A nanobody against a Bacteroidales fibronectin type-III domain

The starting design was a nanobody modelled against a fibronectin type-III domain-containing protein from Bacteroidales, with its CDR3 lying along one of the target's strands. All structures and effects on binding were computed rather than measured, each outcome reflecting how a structure prediction model judged the interface.

Target sequence: MTVTLISATVCRPPGPPGTPEIVDFGKDWCTIEFTAPDDDGGCAIMRYRISYRYKGGLWNVWTSKAKLFRVRLVGLLEGKNVQFRVSAINAEGEGEPSKPSEMVLLQ

Starting nanobody: DVQLVESGGGLVQAGGSLRLSCAASGFTDDDDASYWGRQAPGKGREWVSGIDGYDGYTAYASSVKGRFTISRDNAKNTLYLQMNNLKPEDTALYYCARPEAVSEDEAYIYWGQGTQVTVSS

Predicted starting complex, target first:
């Protein structure tokens, strides 16, 4: 029996992605852009978790399966300040989230 | 076509309880979050509670924390909100909501038509 030890056993969750930027928004929608983490943890990043929150509220997961770096979310609550954060997921799990974006008032 | 249909609202005395249901159909990803919102008379719609489809994490607005419990039954495609110790301030039209991707770079949060909850003093 041959036991092969390869570097896959040193994989860690990824580092945080770049801080997301709200690049456009309206009364009930935002478009965000973000960047991959500098540190993928030694394994390929499979997807991203994108979360948002309204001022004074808790984080809401929008999706845990994002694969694109520019994403538009429609159906947000009008008249609220909103911000976003992103974390990366590899085979070892979810890494630390990015710093939150600046807030924007949806109007 | 995606669809969300709320039910279980009604008239209840203060201190009472109701359980709301939201039947979902046509959605493609059970890992996306689901949540409840509400709209009181003369006010904008507000977020109430959410549940993450990926890891089951739950969150609540401070005004309902400890009184409301969100849950989800994936086998029935149904989201629930158990509301206990209801107050007149909880009177609102309650909506469920869930995202659905419409392309690789866009998603919509879809909202149901709502179910009325009225709490009398």

Numbering ran sequentially along each chain, without an antibody scheme. In CDR3, D105, A107 and I109 paired their backbone with that of target R72 and V74. In CDR1, D29 and D31 formed salt bridges with target K65, and D32 hydrogen-bonded to target T63. In CDR2, D52 and D55 bridged to target R49, while framework residues R45 and W111 leaned on target L77.

The first mutant, D55Q in CDR2, scored level with the starting design, which remained the running best. Glutamine gave up the salt bridge to target R49 and found no lasting partner, and binder D52 lost its bridge too. The contacts did not explain why these losses were tolerated.

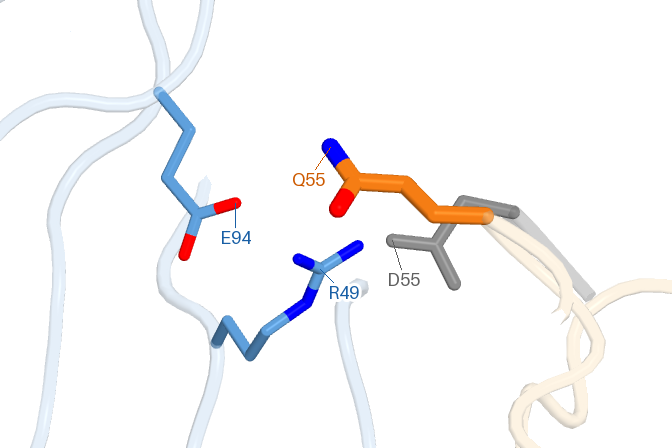
D55Q beside target R49 and E94, with the old side chain gray, the new one orange and target residues blue. Each close-up shows one of several predicted models, with close polar atoms joined by dashes; only those that persist from model to model count as bonds in the text.

D29S+A33V, both in CDR1, was disfavored by the calculation. D29 had formed a salt bridge with target K65, and A33 had rested on target V61. The mutant could not be placed reliably, so lost charge and added bulk both remained possible causes.

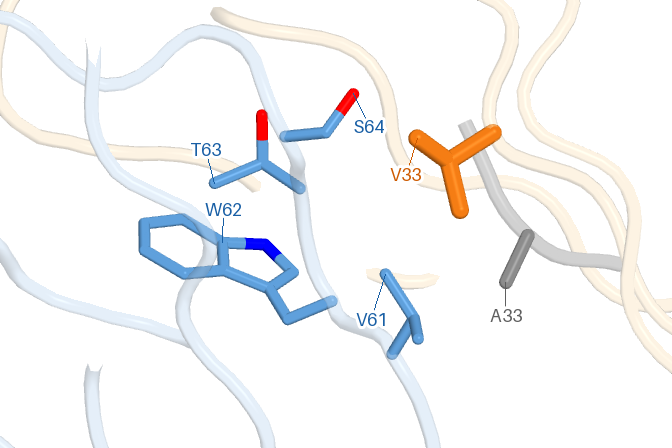
A33V with target V61, W62, T63 and S64.

Y108D in CDR3 scored below the running best. Tyrosine had lain against target V74, and a short, charged aspartate may have been a poor cover for that nonpolar side chain, although no dependable structure emerged to show it.

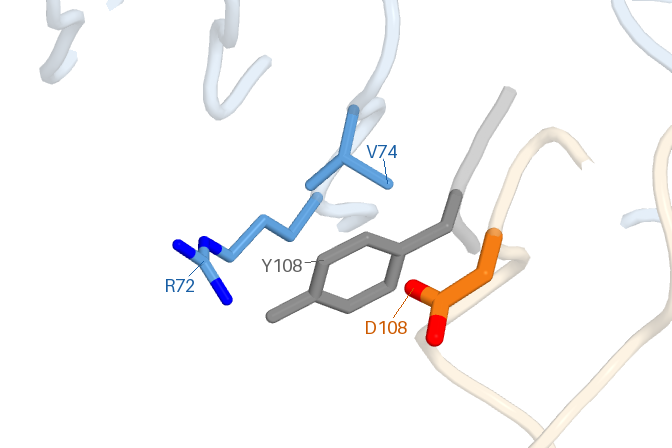
Y108D near target R72 and V74.

Y54H+A107V was predicted to boost binding and became the running best. In CDR2, histidine leaned on target R49, whereas tyrosine had hydrogen-bonded to target R47 and touched S64. In CDR3, valine kept alanine's backbone pairing and its contact with target W62, perhaps offering the ring more nonpolar surface. Neither mutation could be credited from this mutant alone.

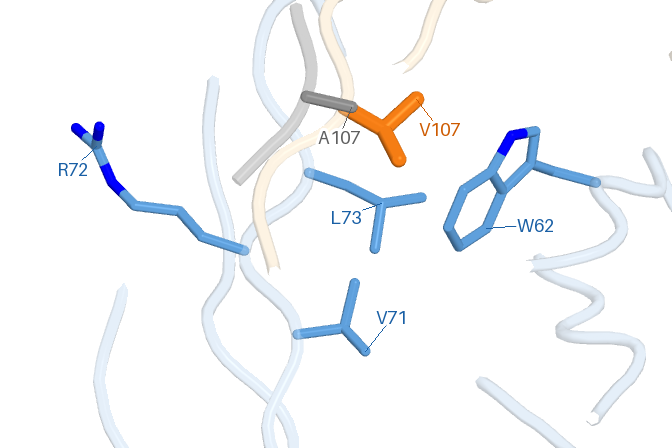
A107V among target W62, V71, R72 and L73.

The calculation favored Y108R+I109R, and both CDR3 arginines were carried forward. R108 lay on target V74 as tyrosine had. R109 kept isoleucine's backbone bond to target V74 and its packing on target Y52, but exchanged contacts with target G75 and L76 for packing on W62 and a hydrogen bond to Y52. Arginine's long stem and flat, charged tip generally suit such aromatic neighbours. Elsewhere, binder D32 engaged target T63 and K65 while D29 lost its salt bridge, so the gain had no single clear source.

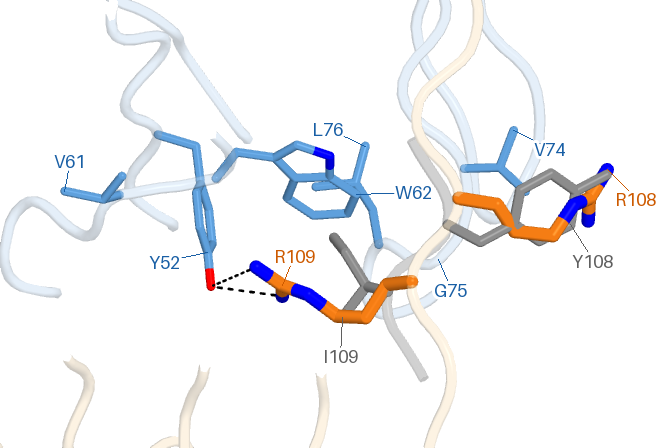
Y108R+I109R with target Y52, W62, V74 and G75.

R109H was predicted to diminish binding. Histidine still hydrogen-bonded to target Y52 but no longer reached W62. The nanobody also shifted, and its D32 lost hold of target T63 and S64, suggesting that a shorter side chain in CDR3 could unsettle CDR1.

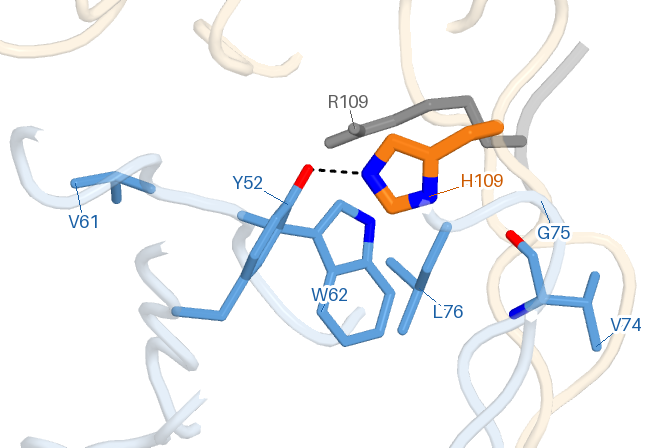
R109H with target Y52, W62, V74 and G75.

D32Y+V107A scored far below the running best. Aspartate had hydrogen-bonded to target T63 and the S64 backbone and packed against K65, whereas tyrosine made no stable contact. Alanine preserved the strand pairing but lost valine's packing on target W62 and T63. Either loss could have contributed.

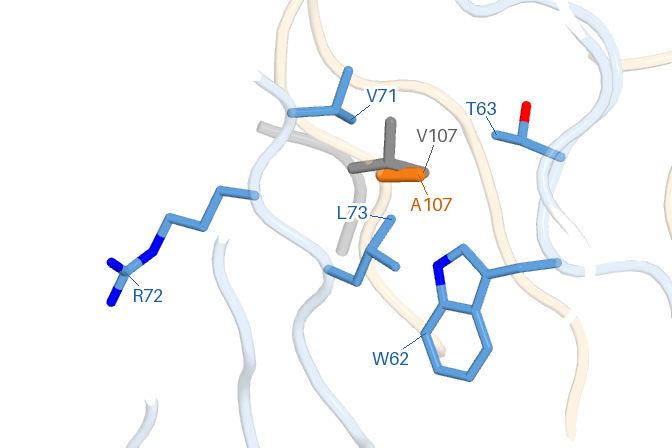
V107A near target W62, T63 and R72.

H54Y, restoring the original CDR2 tyrosine, was favored by the calculation and joined the running best. Histidine had by then been hydrogen-bonding to target R47; the larger ring gave up that bond and reached target I89, plausibly a useful hydrophobic contact. This suggested that A107V had driven the earlier paired gain, although the surrounding sequence had since changed.

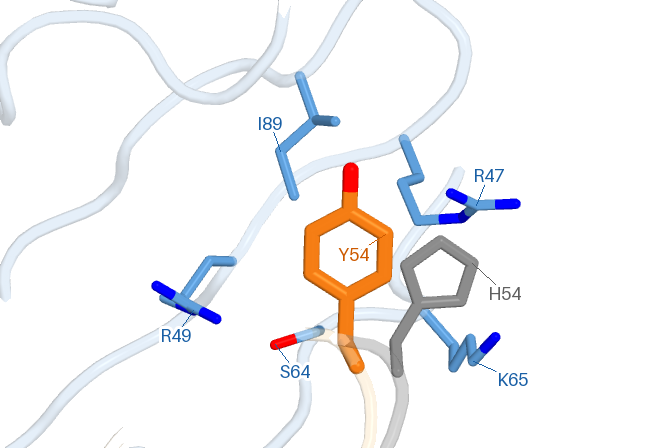
H54Y among target R47, R49, S64 and I89.

S34M in CDR1 scored below the running best. Neither serine nor methionine made steady contact with the target, so the interface offered no explanation.

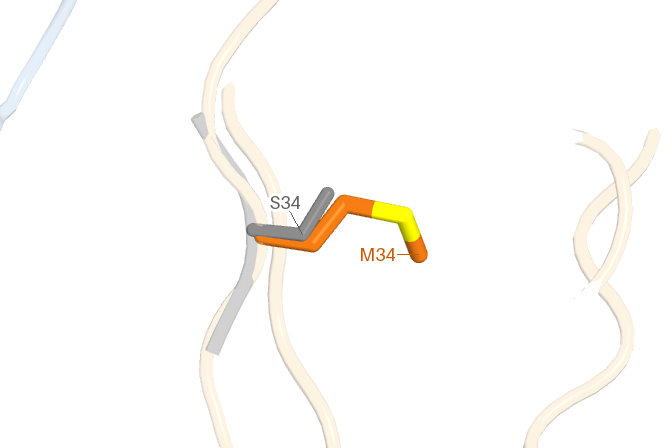
S34M, with no target residue close enough to draw.

The calculation disfavored D32G. Without a side chain, this CDR1 position lost its hydrogen bonds to target T63 and S64 and only grazed V61 and W62. The nanobody moved, and its D31 lost the salt bridge to target K65, as though aspartate 32 had helped hold the loop in place.

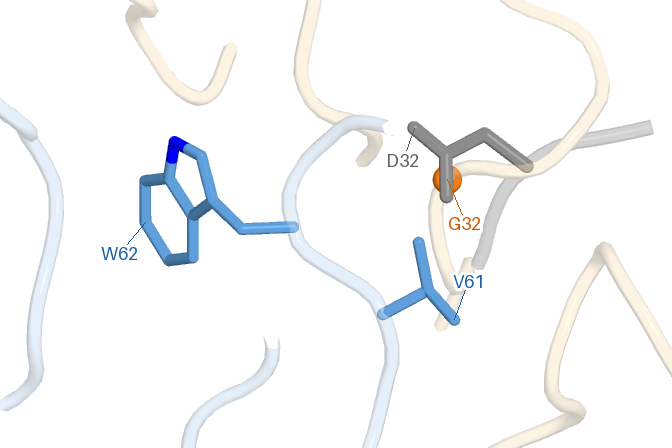
D32G near target V61 and W62, with the old binder laid onto the new pose.

V102L in CDR3 was predicted to diminish binding. Neither side chain settled against the target, leaving the cost of this conservative mutation unexplained.

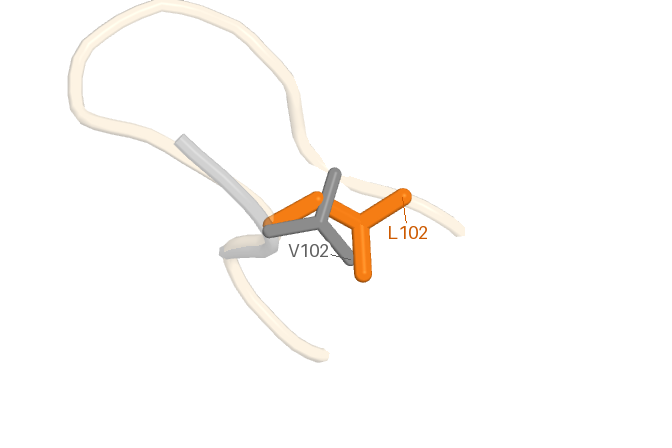
V102L, with no target residue within drawing range.

V107M scored above the running best and replaced it. Methionine kept the backbone bonds to target R72 and V74 and the packing on T63, though not on W62, while binder R109 gained contact with target G75. A flexible, unbranched side chain may have fitted better beside the paired strands; contact with W62 from this position was apparently dispensable.

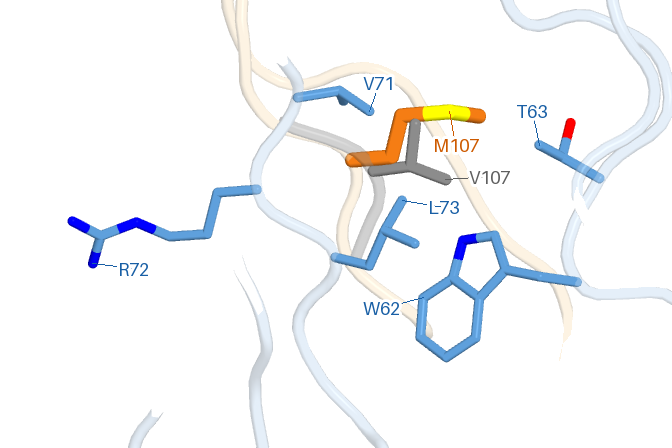
V107M beside target W62, T63 and R72.

D32Q was strongly disfavored by the calculation. Glutamine retained the hydrogen bond to target T63 but lost the one to the S64 backbone, along with the packing on T63 and K65. Being longer and neutral, it probably matched neither the spacing of this site nor the nearby positive charge.

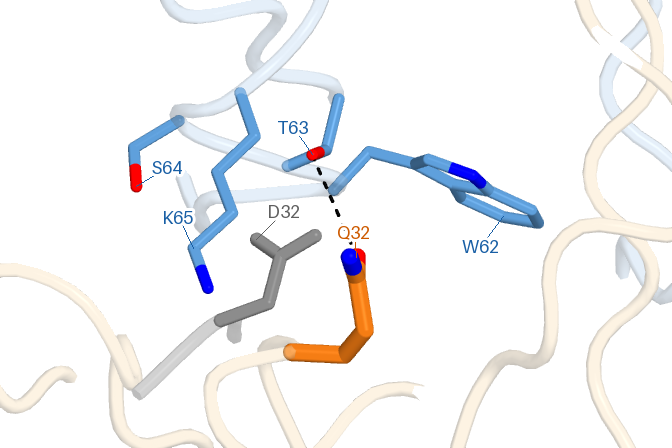
D32Q with target W62, T63, S64 and K65.

D52M in CDR2 scored far below the running best. Methionine still touched target V61 and S64 but could form neither aspartate's salt bridge to target R49 nor its hydrogen bond to S64. Binder Y54 also left target I89. Nonpolar packing seemed a poor substitute for the polar bonds.

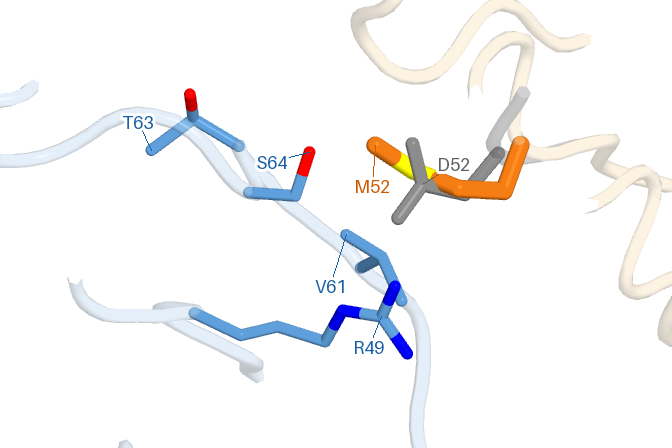
D52M among target R49, V61, T63 and S64.

D52E+R109P was predicted to diminish binding sharply, and it yielded no trustworthy placement. Proline lacks the amide hydrogen used in strand pairing, so it may have broken the backbone bond to target V74 besides removing arginine's aromatic contacts. Glutamate kept the charge that had faced target R49 but lengthened its reach. The two effects could not be separated.

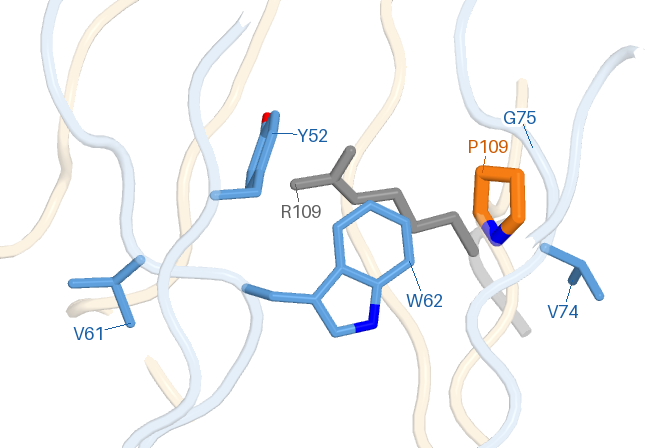
R109P with target Y52, W62, V74 and G75.

D32N scored far below the running best. Asparagine kept the hydrogen bond to target T63 yet lost the S64 backbone bond and the packing on T63 and K65. Since it is nearly the same shape as aspartate, the result pointed to the charged carboxylate itself.

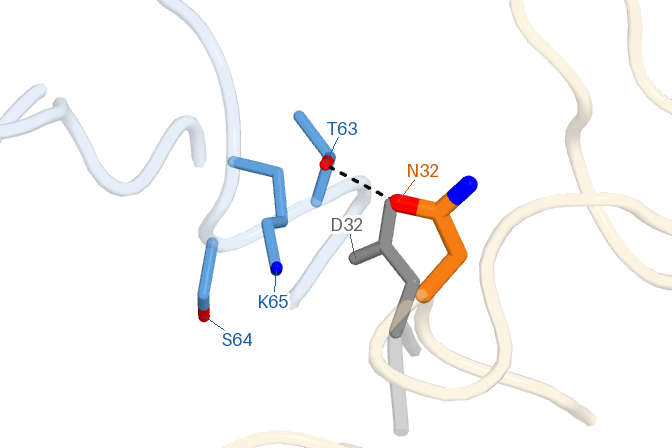
D32N beside target T63, S64 and K65.

The calculation strongly disfavored R109Q. Glutamine held on to target W62, G75 and the V74 backbone but lost both the packing and the hydrogen bond with target Y52. Histidine had kept Y52 and lost W62, so arginine's advantage plausibly lay in spanning both rings with a positive charge.

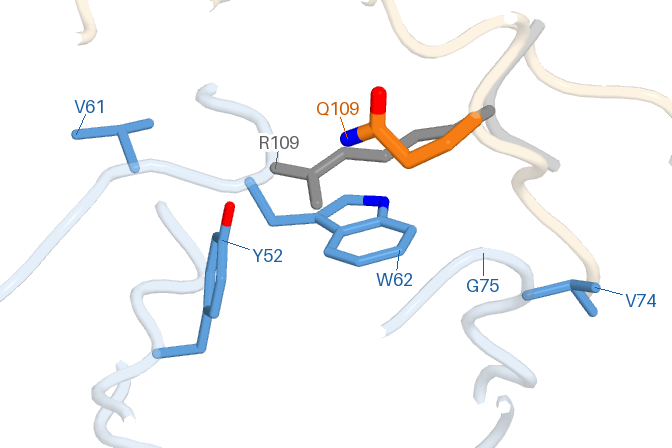
R109Q with target Y52, W62, V74 and G75.

D52N was predicted to diminish binding greatly. Asparagine preserved the packing on target V61 and the hydrogen bond to S64, giving up only the salt bridge to target R49. Together with D52M, this implicated the negative charge, although D55Q had disrupted the same bridge without evident cost in the starting design, where aspartate 52 itself stayed in place.

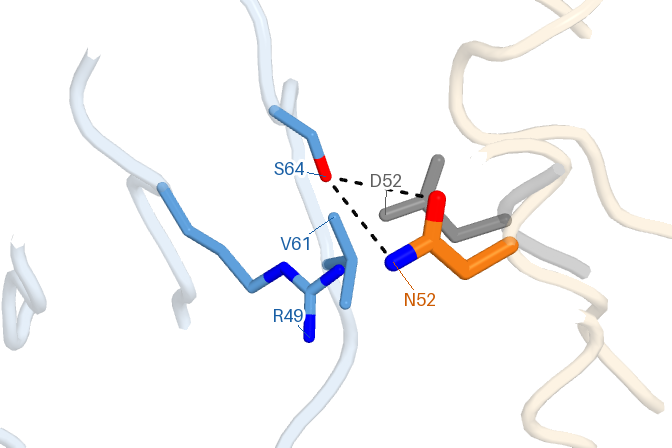
D52N beside target R49, V61 and S64.

The best design overall was the one produced by V107M. It differed from the start by A107M+Y108R+I109R, scored far above it, and had a confidently predicted interface.

Final nanobody: DVQLVESGGGLVQAGGSLRLSCAASGFTDDDDASYWGRQAPGKGREWVSGIDGYDGYTAYASSVKGRFTISRDNAKNTLYLQMNNLKPEDTALYYCARPEAVSEDEMRRYWGQGTQVTVSS

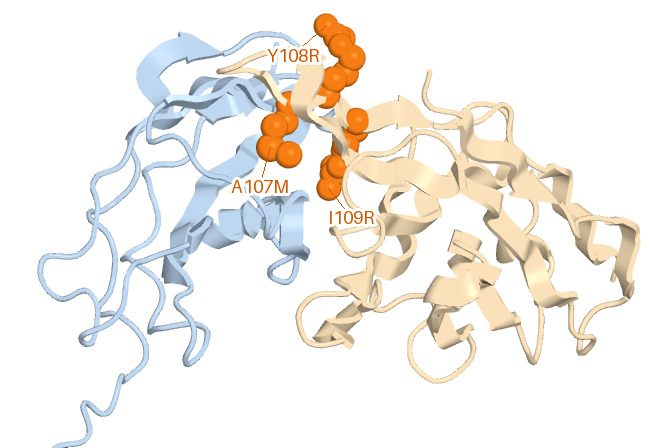
The final complex, with the target pale blue, the binder pale orange and side chains that differ from the start as orange spheres.

Against this target, the predictions favored a CDR3 whose backbone paired with target R72 and V74. Along that stretch they preferred methionine at binder position 107 against target T63, a side chain at 108 long enough to cover target V74, and arginine at 109 spanning target Y52 and W62. Elsewhere they favored aspartate at 32 beside target T63, S64 and K65, aspartate at 52 facing target R49, and tyrosine at 54 reaching target I89, while position 55 tolerated glutamine in the starting design. They argued against neutral replacements at 32 or 52, even close look-alikes, against aspartate at 108 and shorter side chains at 109, and against the larger residues tried at 34 and 102, although those made no steady contact with the target.